# A minibinder for a phenylalanine-rich surface of an Oscillatoriales sulfotransferase

The most distinctive residue of this site is a phenylalanine, the first of three in a row on a strand near the end of the target chain. The target is a sulfotransferase family protein from Oscillatoriales, possibly just one domain of it, and the binder has 94 residues. All structures here are models, so every effect on binding should be read as a prediction.

Target sequence: MTRNKHIALWTCPRSRSTLMARAFEQLDGCLIFDEPLYALYLLKHGFDHPHRQAIIESCETNYENVIQQLTGNLPNGVSFSFQKYIAKHALPQFSRDWLKSLHNFFFN

Starting binder: MDIEELKEELIDAIETNTPEEYPIDSDDAKELFEAVIMAIAIKAILKDPDGDDKQYSIDIYEEDNYIYITITRIDDDGKKVTVVIKIKVKIKKS

Structure prediction before any mutation:
Amino acid sequence: MTRNKHIALWTCPRSRSTLMARAFEQLDGCLIFDEPLYALYLLKHGFDHPHRQAIIESCETNYENVIQQLTGNLPNGVSFSFQKYIAKHALPQFSRDWLKSLHNFFFN
Amino acid sequence: MDIEELKEELIDAIETNTPEEYPIDSDDAKELFEAVIMAIAIKAILKDPDGDDKQYSIDIYEEDNYIYITITRIDDDGKKVTVVIKIKVKIKKS
């Protein structure tokens, strides 16, 4: 029985680091989550970002719902998810036990 | 996945896909090797539905036309297994 596969890439913010995500976007059966904790990070910080409010309004900001999206069952026809994370978005006040269900790759 | 097998596959993939005719920018080399590592790892994970490949730490370091790749697998009990790969590549000189 095939289990849901959630692949998590943890990297530093870099202007040139997106080639891999773009390649995976072209694959059938791959679901992409690009910095899925970012809206929560913006919500908890009062940073003056030009698009802060639009990002918060357009993304899921309920932490339990975000976890369910990242660890739950994949839609029919999807073989795995590829999730790109920035480490500073994983705020210390939030539970991290759910990360254990992901296949985590930390690039320094 | 077997970390020594990963090391062998990575060396082979890099030697096959590294351009010999043109020096490569240091940041481009790191991005290429990140992509190769992820492609191999994803292939292995998809073929082993019950595998426990939960946490890997990767450091890619360039010095003097050598790329050093350190891969550490961290098991659920916190035990670490490390491999180091040293690869000669042509790096674009400023």

That phenylalanine is the target's Phe105. The binder's second helix lies across it and the nearby Ile7, Met20, Phe24, Phe80 and Phe107. A binder loop then passes the target's Lys5 and leads into the binder's first strand, which pairs with the target backbone from Asn104 to Asn108. Each round mutates the template, the best binder so far.

## The second helix and the loop beyond it

Round 1 combines A35G, M38L and L46I in the helix, and the predicted effect is negative. Leu38 keeps the methionine's contacts and adds the target's Leu9, while position 35 still only grazes target Met20. Ile46 loses target Lys5, and the binder's Ile58 and Ile60 lose target Phe105 and Phe107, respectively. Glycine and β-branched isoleucine both suit helices less well than the residues they replace, which may contribute.

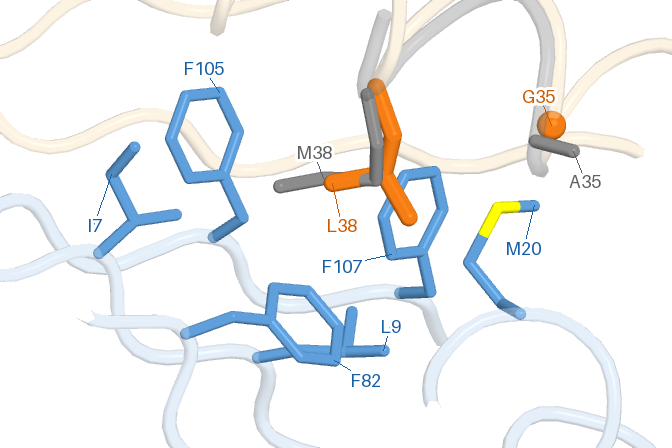
M38L and A35G near target Leu9, Met20, Phe105 and Phe107, with old side chains gray, new ones orange and target residues blue. These views use one predicted model apiece and draw its polar contacts as dashes; a bond that most other predictions lack is treated as absent in the text.

In round 2, E31L, E34S and K54A are predicted to be severely damaging. In the template, the helix's Glu31 and Glu34 rest against target Arg16 and Phe107, and the loop's Lys54 shares a backbone hydrogen bond with target Asn104. The variant has no reliable placement, so any explanation is tentative, but leucine cannot complement an arginine's charge and serine offers little packing surface.

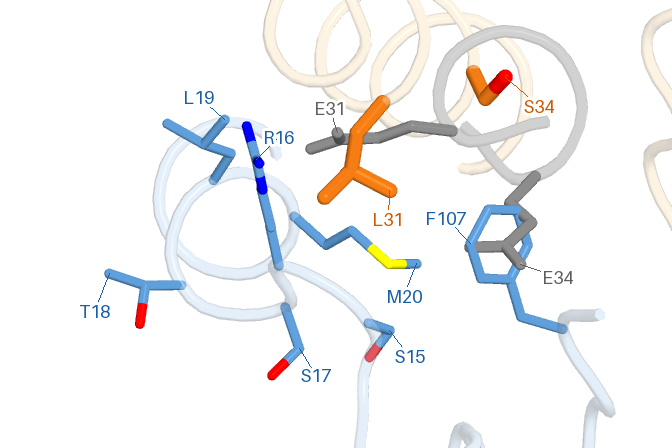
E31L and E34S near target Arg16, Met20 and Phe107.

Round 3, I45Y with K54H, is far inferior by the score. The binder's Ile45 normally sits among the target's Lys5, Ile7, His103 and Phe105, where tyrosine may be too bulky. With no trustworthy model of the complex, the histidine's share cannot be separated out.

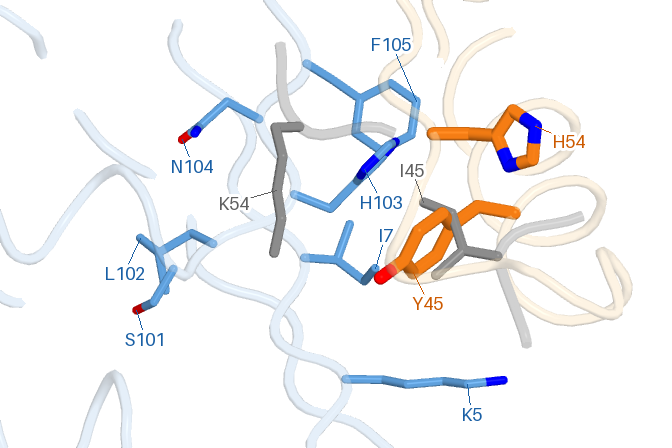
I45Y and K54H beside target Lys5, Ile7, His103, Asn104 and Phe105.

Round 4 tries D50N alone and is inferior by the score. The loop's Asp50 lightly brushes target Arg3 and Lys5, whereas asparagine brushes only Lys5. Such faint contacts explain little, though a negative charge may help near these basic residues.

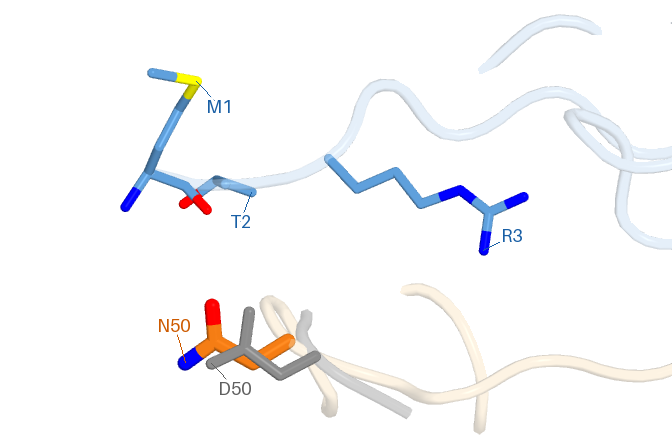
D50N beside target Met1, Thr2 and Arg3.

For I45D, L46D and Y56L in round 5, the predicted effect is strongly negative. No credible complex emerges. The aspartates replace helix side chains that cover target Ile7, Phe80 and Phe105, and burying charge there would probably be costly despite the nearby target Lys5. The binder's strand also gives up the Tyr56 ring that lay against Phe105.

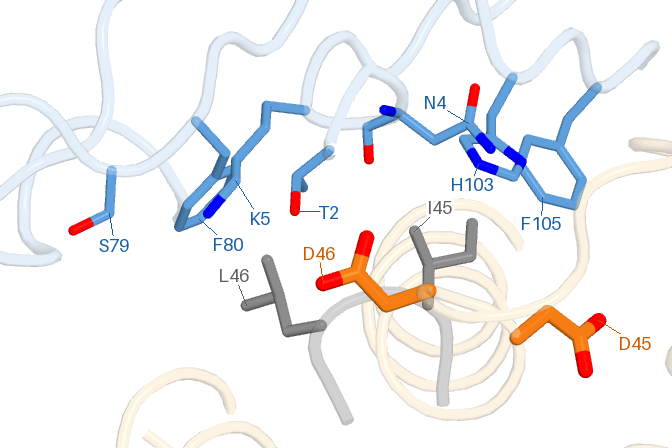
I45D and L46D near target Lys5, Phe80, His103 and Phe105.

Round 6 tests K54A by itself, and it is predicted to be advantageous. The contacts do not show why: Ala54 has no lasting target contact in this model, and the binder's Ile45 and Asp48 lose target Lys5. Removing a positive charge near the target's Arg3 and Lys100 might help. The result suggests that round 2 suffered from its helix mutations. K54A enters the template.

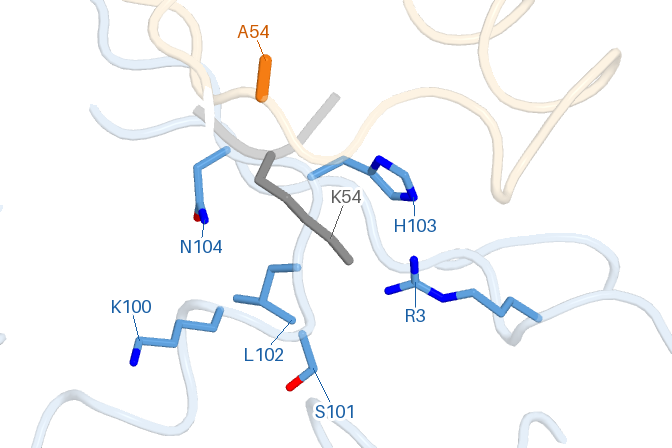
K54A near target Arg3, Lys100, His103 and Asn104.

## The hydrophobic face and its borders

Round 7 introduces D27H, A41K and Y56R, which are predicted to be highly damaging. The binder's Asp27 has no persistent target contact, but Ala41 and Tyr56 both touch target Phe105. Two long, charged side chains may fit poorly around that ring, although the variant's position is too uncertain to tell.

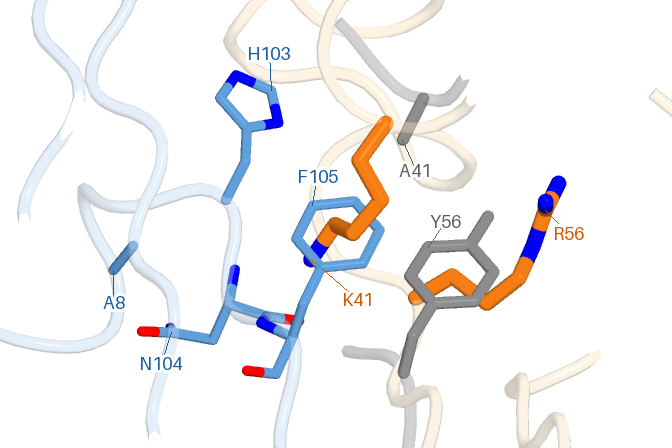
Y56R and A41K near target His103, Asn104 and Phe105, with the variant overlaid on the template's pose.

With E34K, I45L and L46K, round 8 is markedly inferior by the score. The original helix residues contact target Phe107 from position 34, Ile7, His103 and Phe105 from position 45, and Phe80 from position 46. The variant finds no dependable binding mode. Added positive charge may be unwelcome near the target's Arg16 and Lys5, and even the conservative I45L cannot be cleared.

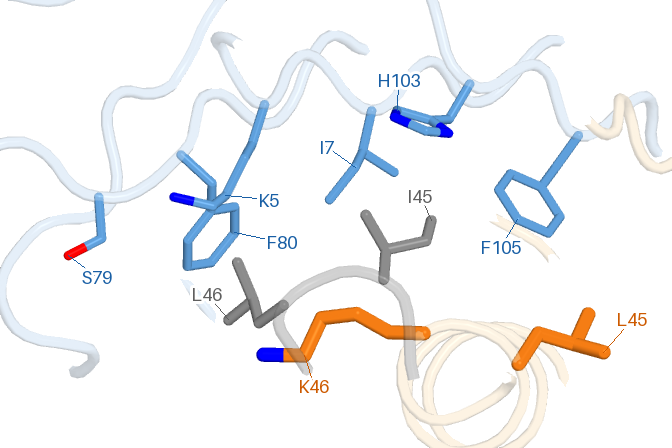
I45L and L46K near target Lys5, Ile7, Phe80 and Phe105, superimposed on the template's pose.

Round 9 pairs P49R with I60L, and the predicted effect is sharply negative. The loop's Pro49 rests on target Thr2 and Lys5, and the strand's Ile60 on target Phe107. Arginine could loosen the loop and repel nearby basic residues, while leucine is less suited to a strand. Lacking a convincing complex, both ideas remain conjecture.

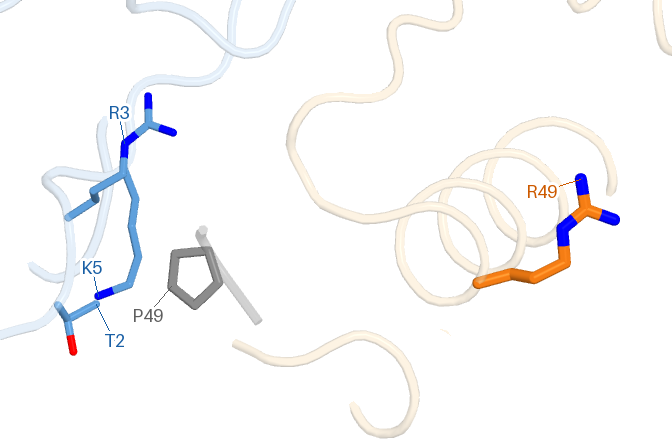
P49R beside target Thr2, Arg3 and Lys5, placed on the template's pose.

E34P and I42A, in round 10, are predicted to be damaging. Pro34 still touches target Phe107, though proline tends to strain a helix. Ala42 retains only target Phe24, giving up the isoleucine's contacts with Ile7 and Phe80, and the binder's Met38 shifts from target Leu9 to Phe24. An underfilled hydrophobic patch is a plausible cost.

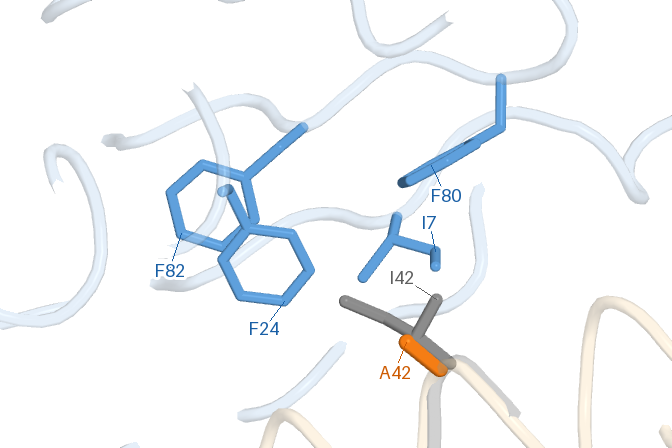
I42A among target Ile7, Phe24, Phe80 and Phe82.

## The loop, the paired strand and the adjoining helix

Round 11, D53P with D77K, is superior by the score. The loop's Asp53 formed a salt bridge with target Arg3; proline instead lies against target Ser101 and Leu102. The binder's Ile45 and Asp48 regain target Lys5, and Gly51 adds a backbone hydrogen bond to it, although Met38 and Ile58 lose target Leu9 and Phe105, respectively. Proline may steady the loop, but D77K could contribute despite staying clear of the target. Both are carried forward.

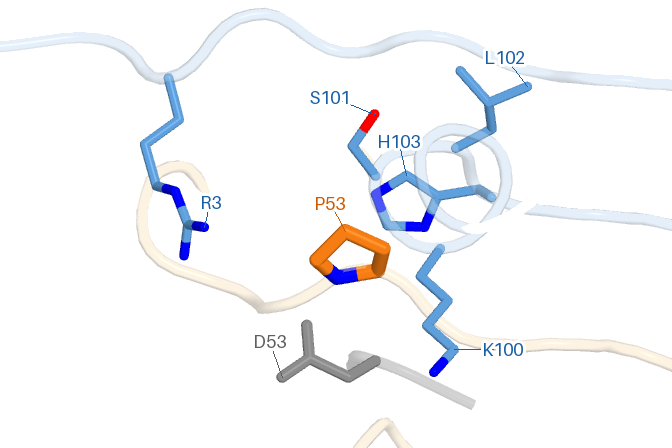
D53P near target Arg3, Ser101, Leu102 and His103.

Round 12 brings S57F and K79N, which are predicted to be tolerated, with no clear gain. Ser57 only skims target Phe106 and Asn108, whereas phenylalanine settles against Phe106. The binder's Gln55 loses that same ring as Ile58 recovers target Phe105, so the changes may offset each other. Binder position 79 stays off the interface, and the template is unchanged.

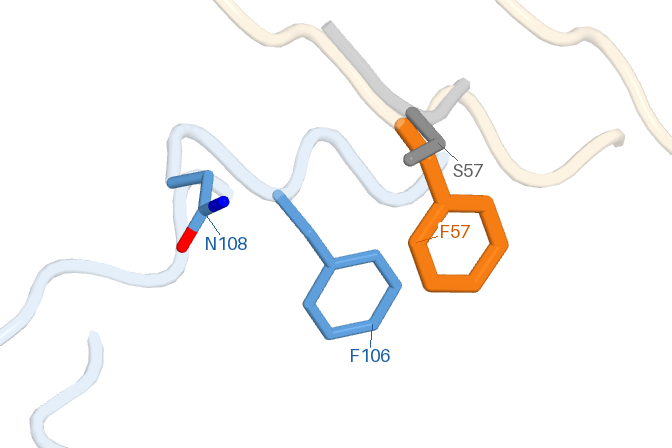
S57F beside target Phe106 and Asn108.

The predicted effect of M38L and D76L in round 13 is neutral, and neither is kept. Leu38 holds target Met20 and Phe105 while trading Phe107 for Phe82. Leu76 reaches target Lys100, which the aspartate did not, and the binder's Pro53 adds target His103. Leucine thus seems acceptable at 38, which casts suspicion on A35G or L46I in round 1, albeit on a different template.

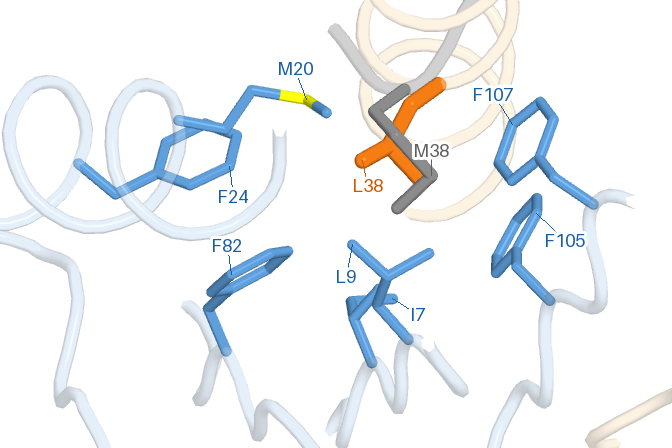
M38L among target Met20, Phe82, Phe105 and Phe107.

Round 14 combines I45A, A54I and Y56E and is greatly inferior by the score. Ala45 keeps only target His103, losing Lys5, Ile7 and Phe105. Ile54 adds contacts with target His103 and Phe105 and preserves the backbone bond to Asn104 that Ala54 makes in this template. Glu56 maintains the strand pairing but sets a charge against Phe105. Lost packing at 45 and that charge are plausible causes, and the binder's loop also loses bonds to target Arg3 and Lys5.

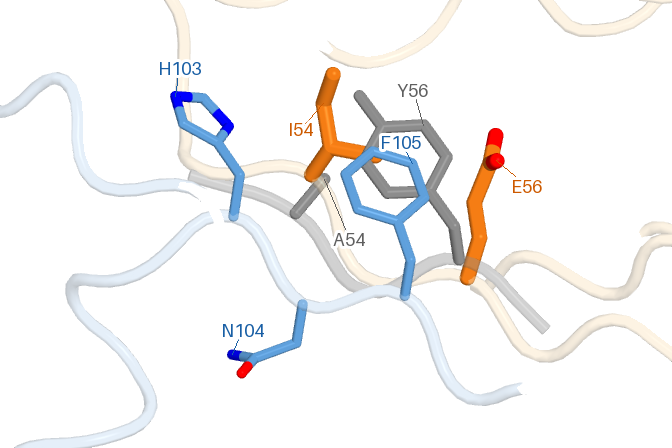
Y56E and A54I beside target His103, Asn104 and Phe105.

In round 15, I24F, A54S and Q55T have a strongly negative predicted effect. In the template, Ala54 bonds to the backbone of target Asn104, Gln55 leans on target Phe106, and Ile24 makes no regular target contact. The variant cannot be placed with confidence, and those contacts do not explain why; a phenylalanine at 24 might disturb the binder's own fold.

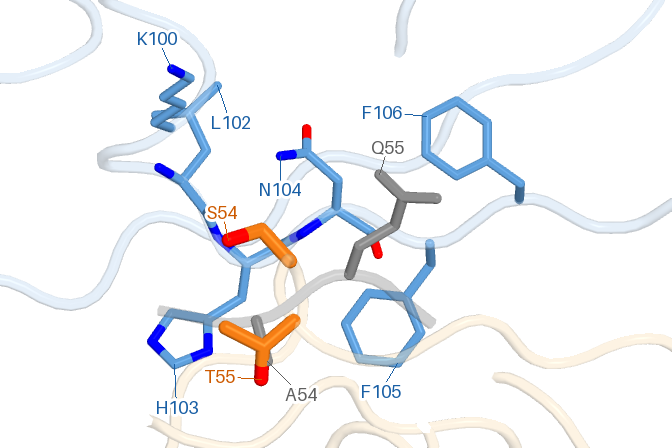
A54S and Q55T near target His103, Asn104 and Phe106, overlaid on the template's pose.

Round 16 tests D52E, which is predicted to be tolerated and is not adopted. The loop's Asp52 forms a salt bridge with target Arg3, while the longer glutamate merely grazes target His103. That bridge appears dispensable.

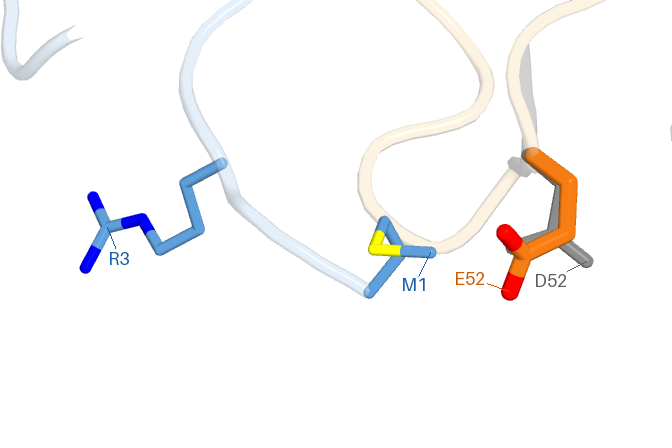
D52E near target Met1 and Arg3.

S57F returns alone in round 17 and is level with the template by the score, so it is set aside. Phe57 again takes over target Phe106 from the binder's Gln55, which turns to hydrogen-bond with target Asn104, and Ile58 regains target Phe105. The new aromatic contact seems to redistribute packing without improving it.

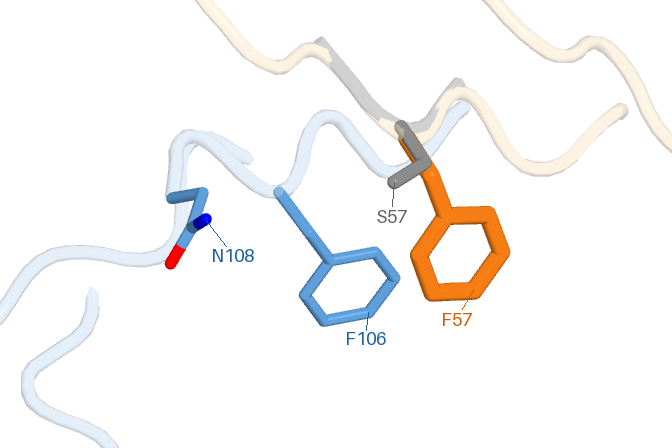
S57F next to target Phe106 and Asn108.

For A41F, D52Y and Q55T in round 18, the predicted effect is positive. Phe41 offers target Phe105 a ring in place of a methyl group. Tyr52 replaces the salt bridge to target Arg3 with a hydrogen bond and packing, and Thr55, a good strand former, touches target Asn104 as well as Phe106. The binder's Asp50 and Pro53 also gain target Met1 and His103, respectively. No single mutation can be credited, and all three join the template.

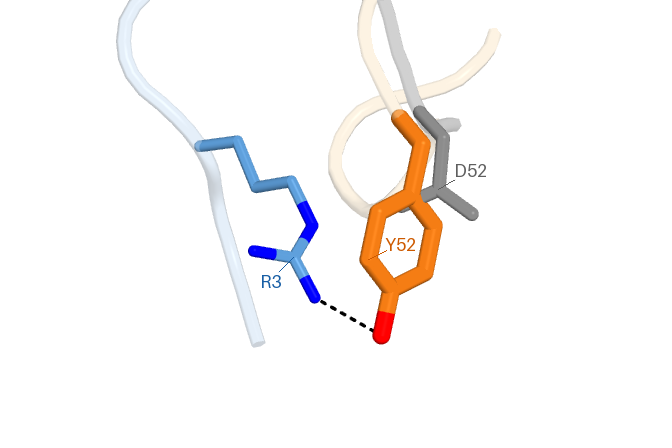
D52Y beside target Arg3.

Round 19 makes the single mutation Y56Q, which is predicted to be severely damaging. Glutamine keeps the backbone bonds to target Asn104 and Phe106 and still touches Phe105, so those contacts alone do not explain the loss. The binder's Ile45 and Asp48 slip from target Lys5, and Leu46 from Ser79, while new contacts form with target Met20, Lys100 and His103. The tyrosine ring probably supports the interface or the binder's fold in a way glutamine cannot.

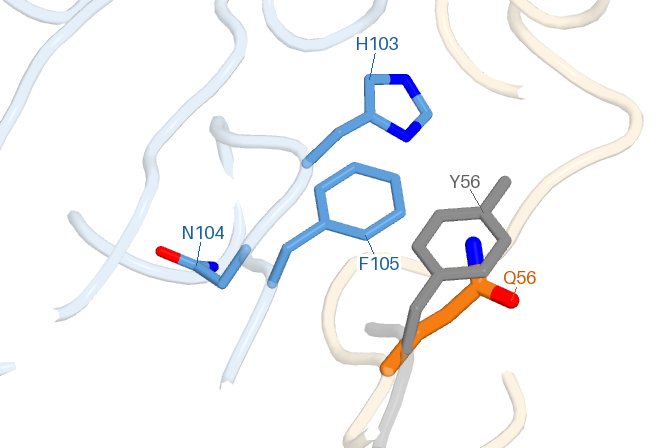
Y56Q beside target His103, Asn104 and Phe105.

## The whole interface

The best design is the round 18 template, carrying A41F, D52Y, D53P, K54A, Q55T and D77K. It is far superior to the starting binder by the score, and its interface is modelled with confidence.

Final binder: MDIEELKEELIDAIETNTPEEYPIDSDDAKELFEAVIMAIFIKAILKDPDGYPATYSIDIYEEDNYIYITITRIDDKGKKVTVVIKIKVKIKKS

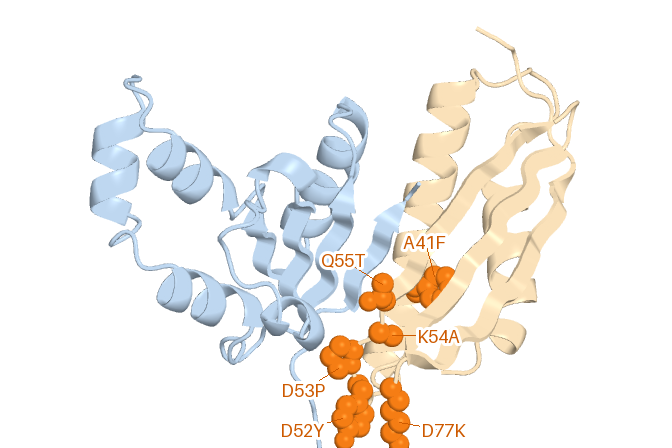
The final complex, with the target pale blue, the binder pale orange and side chains that differ from the start as orange spheres.

The predictions favor a hydrophobic helix face beside a paired strand. On the helix, binder position 38 takes methionine or leucine against target Met20 and Phe105, and 41 accommodates phenylalanine. Ile42, Ile45 and Leu46 cover the target patch formed by Ile7, Phe24, Phe80 and Phe105. At the rim, the binder's Asp28 and Glu31 form salt bridges with target Arg16.

Binder residues 54, 56 and 58 pair with the target backbone from Asn104 to Asn108. Tyrosine at 56 has the clearest support, since every variant replacing it fares much worse, including one with no other mutation. In the loop, the models prefer aspartate to asparagine at 50 and alanine to lysine at 54, with Tyr52 against target Arg3 and Pro53 against target residues 100 to 103.

The predictions argue against shrinking or charging the hydrophobic face, putting glycine or proline in the helix, and adding positive charge near the target's basic residues, though these cautions rest mostly on combined mutations. An extra aromatic ring at binder position 57 brings no predicted gain.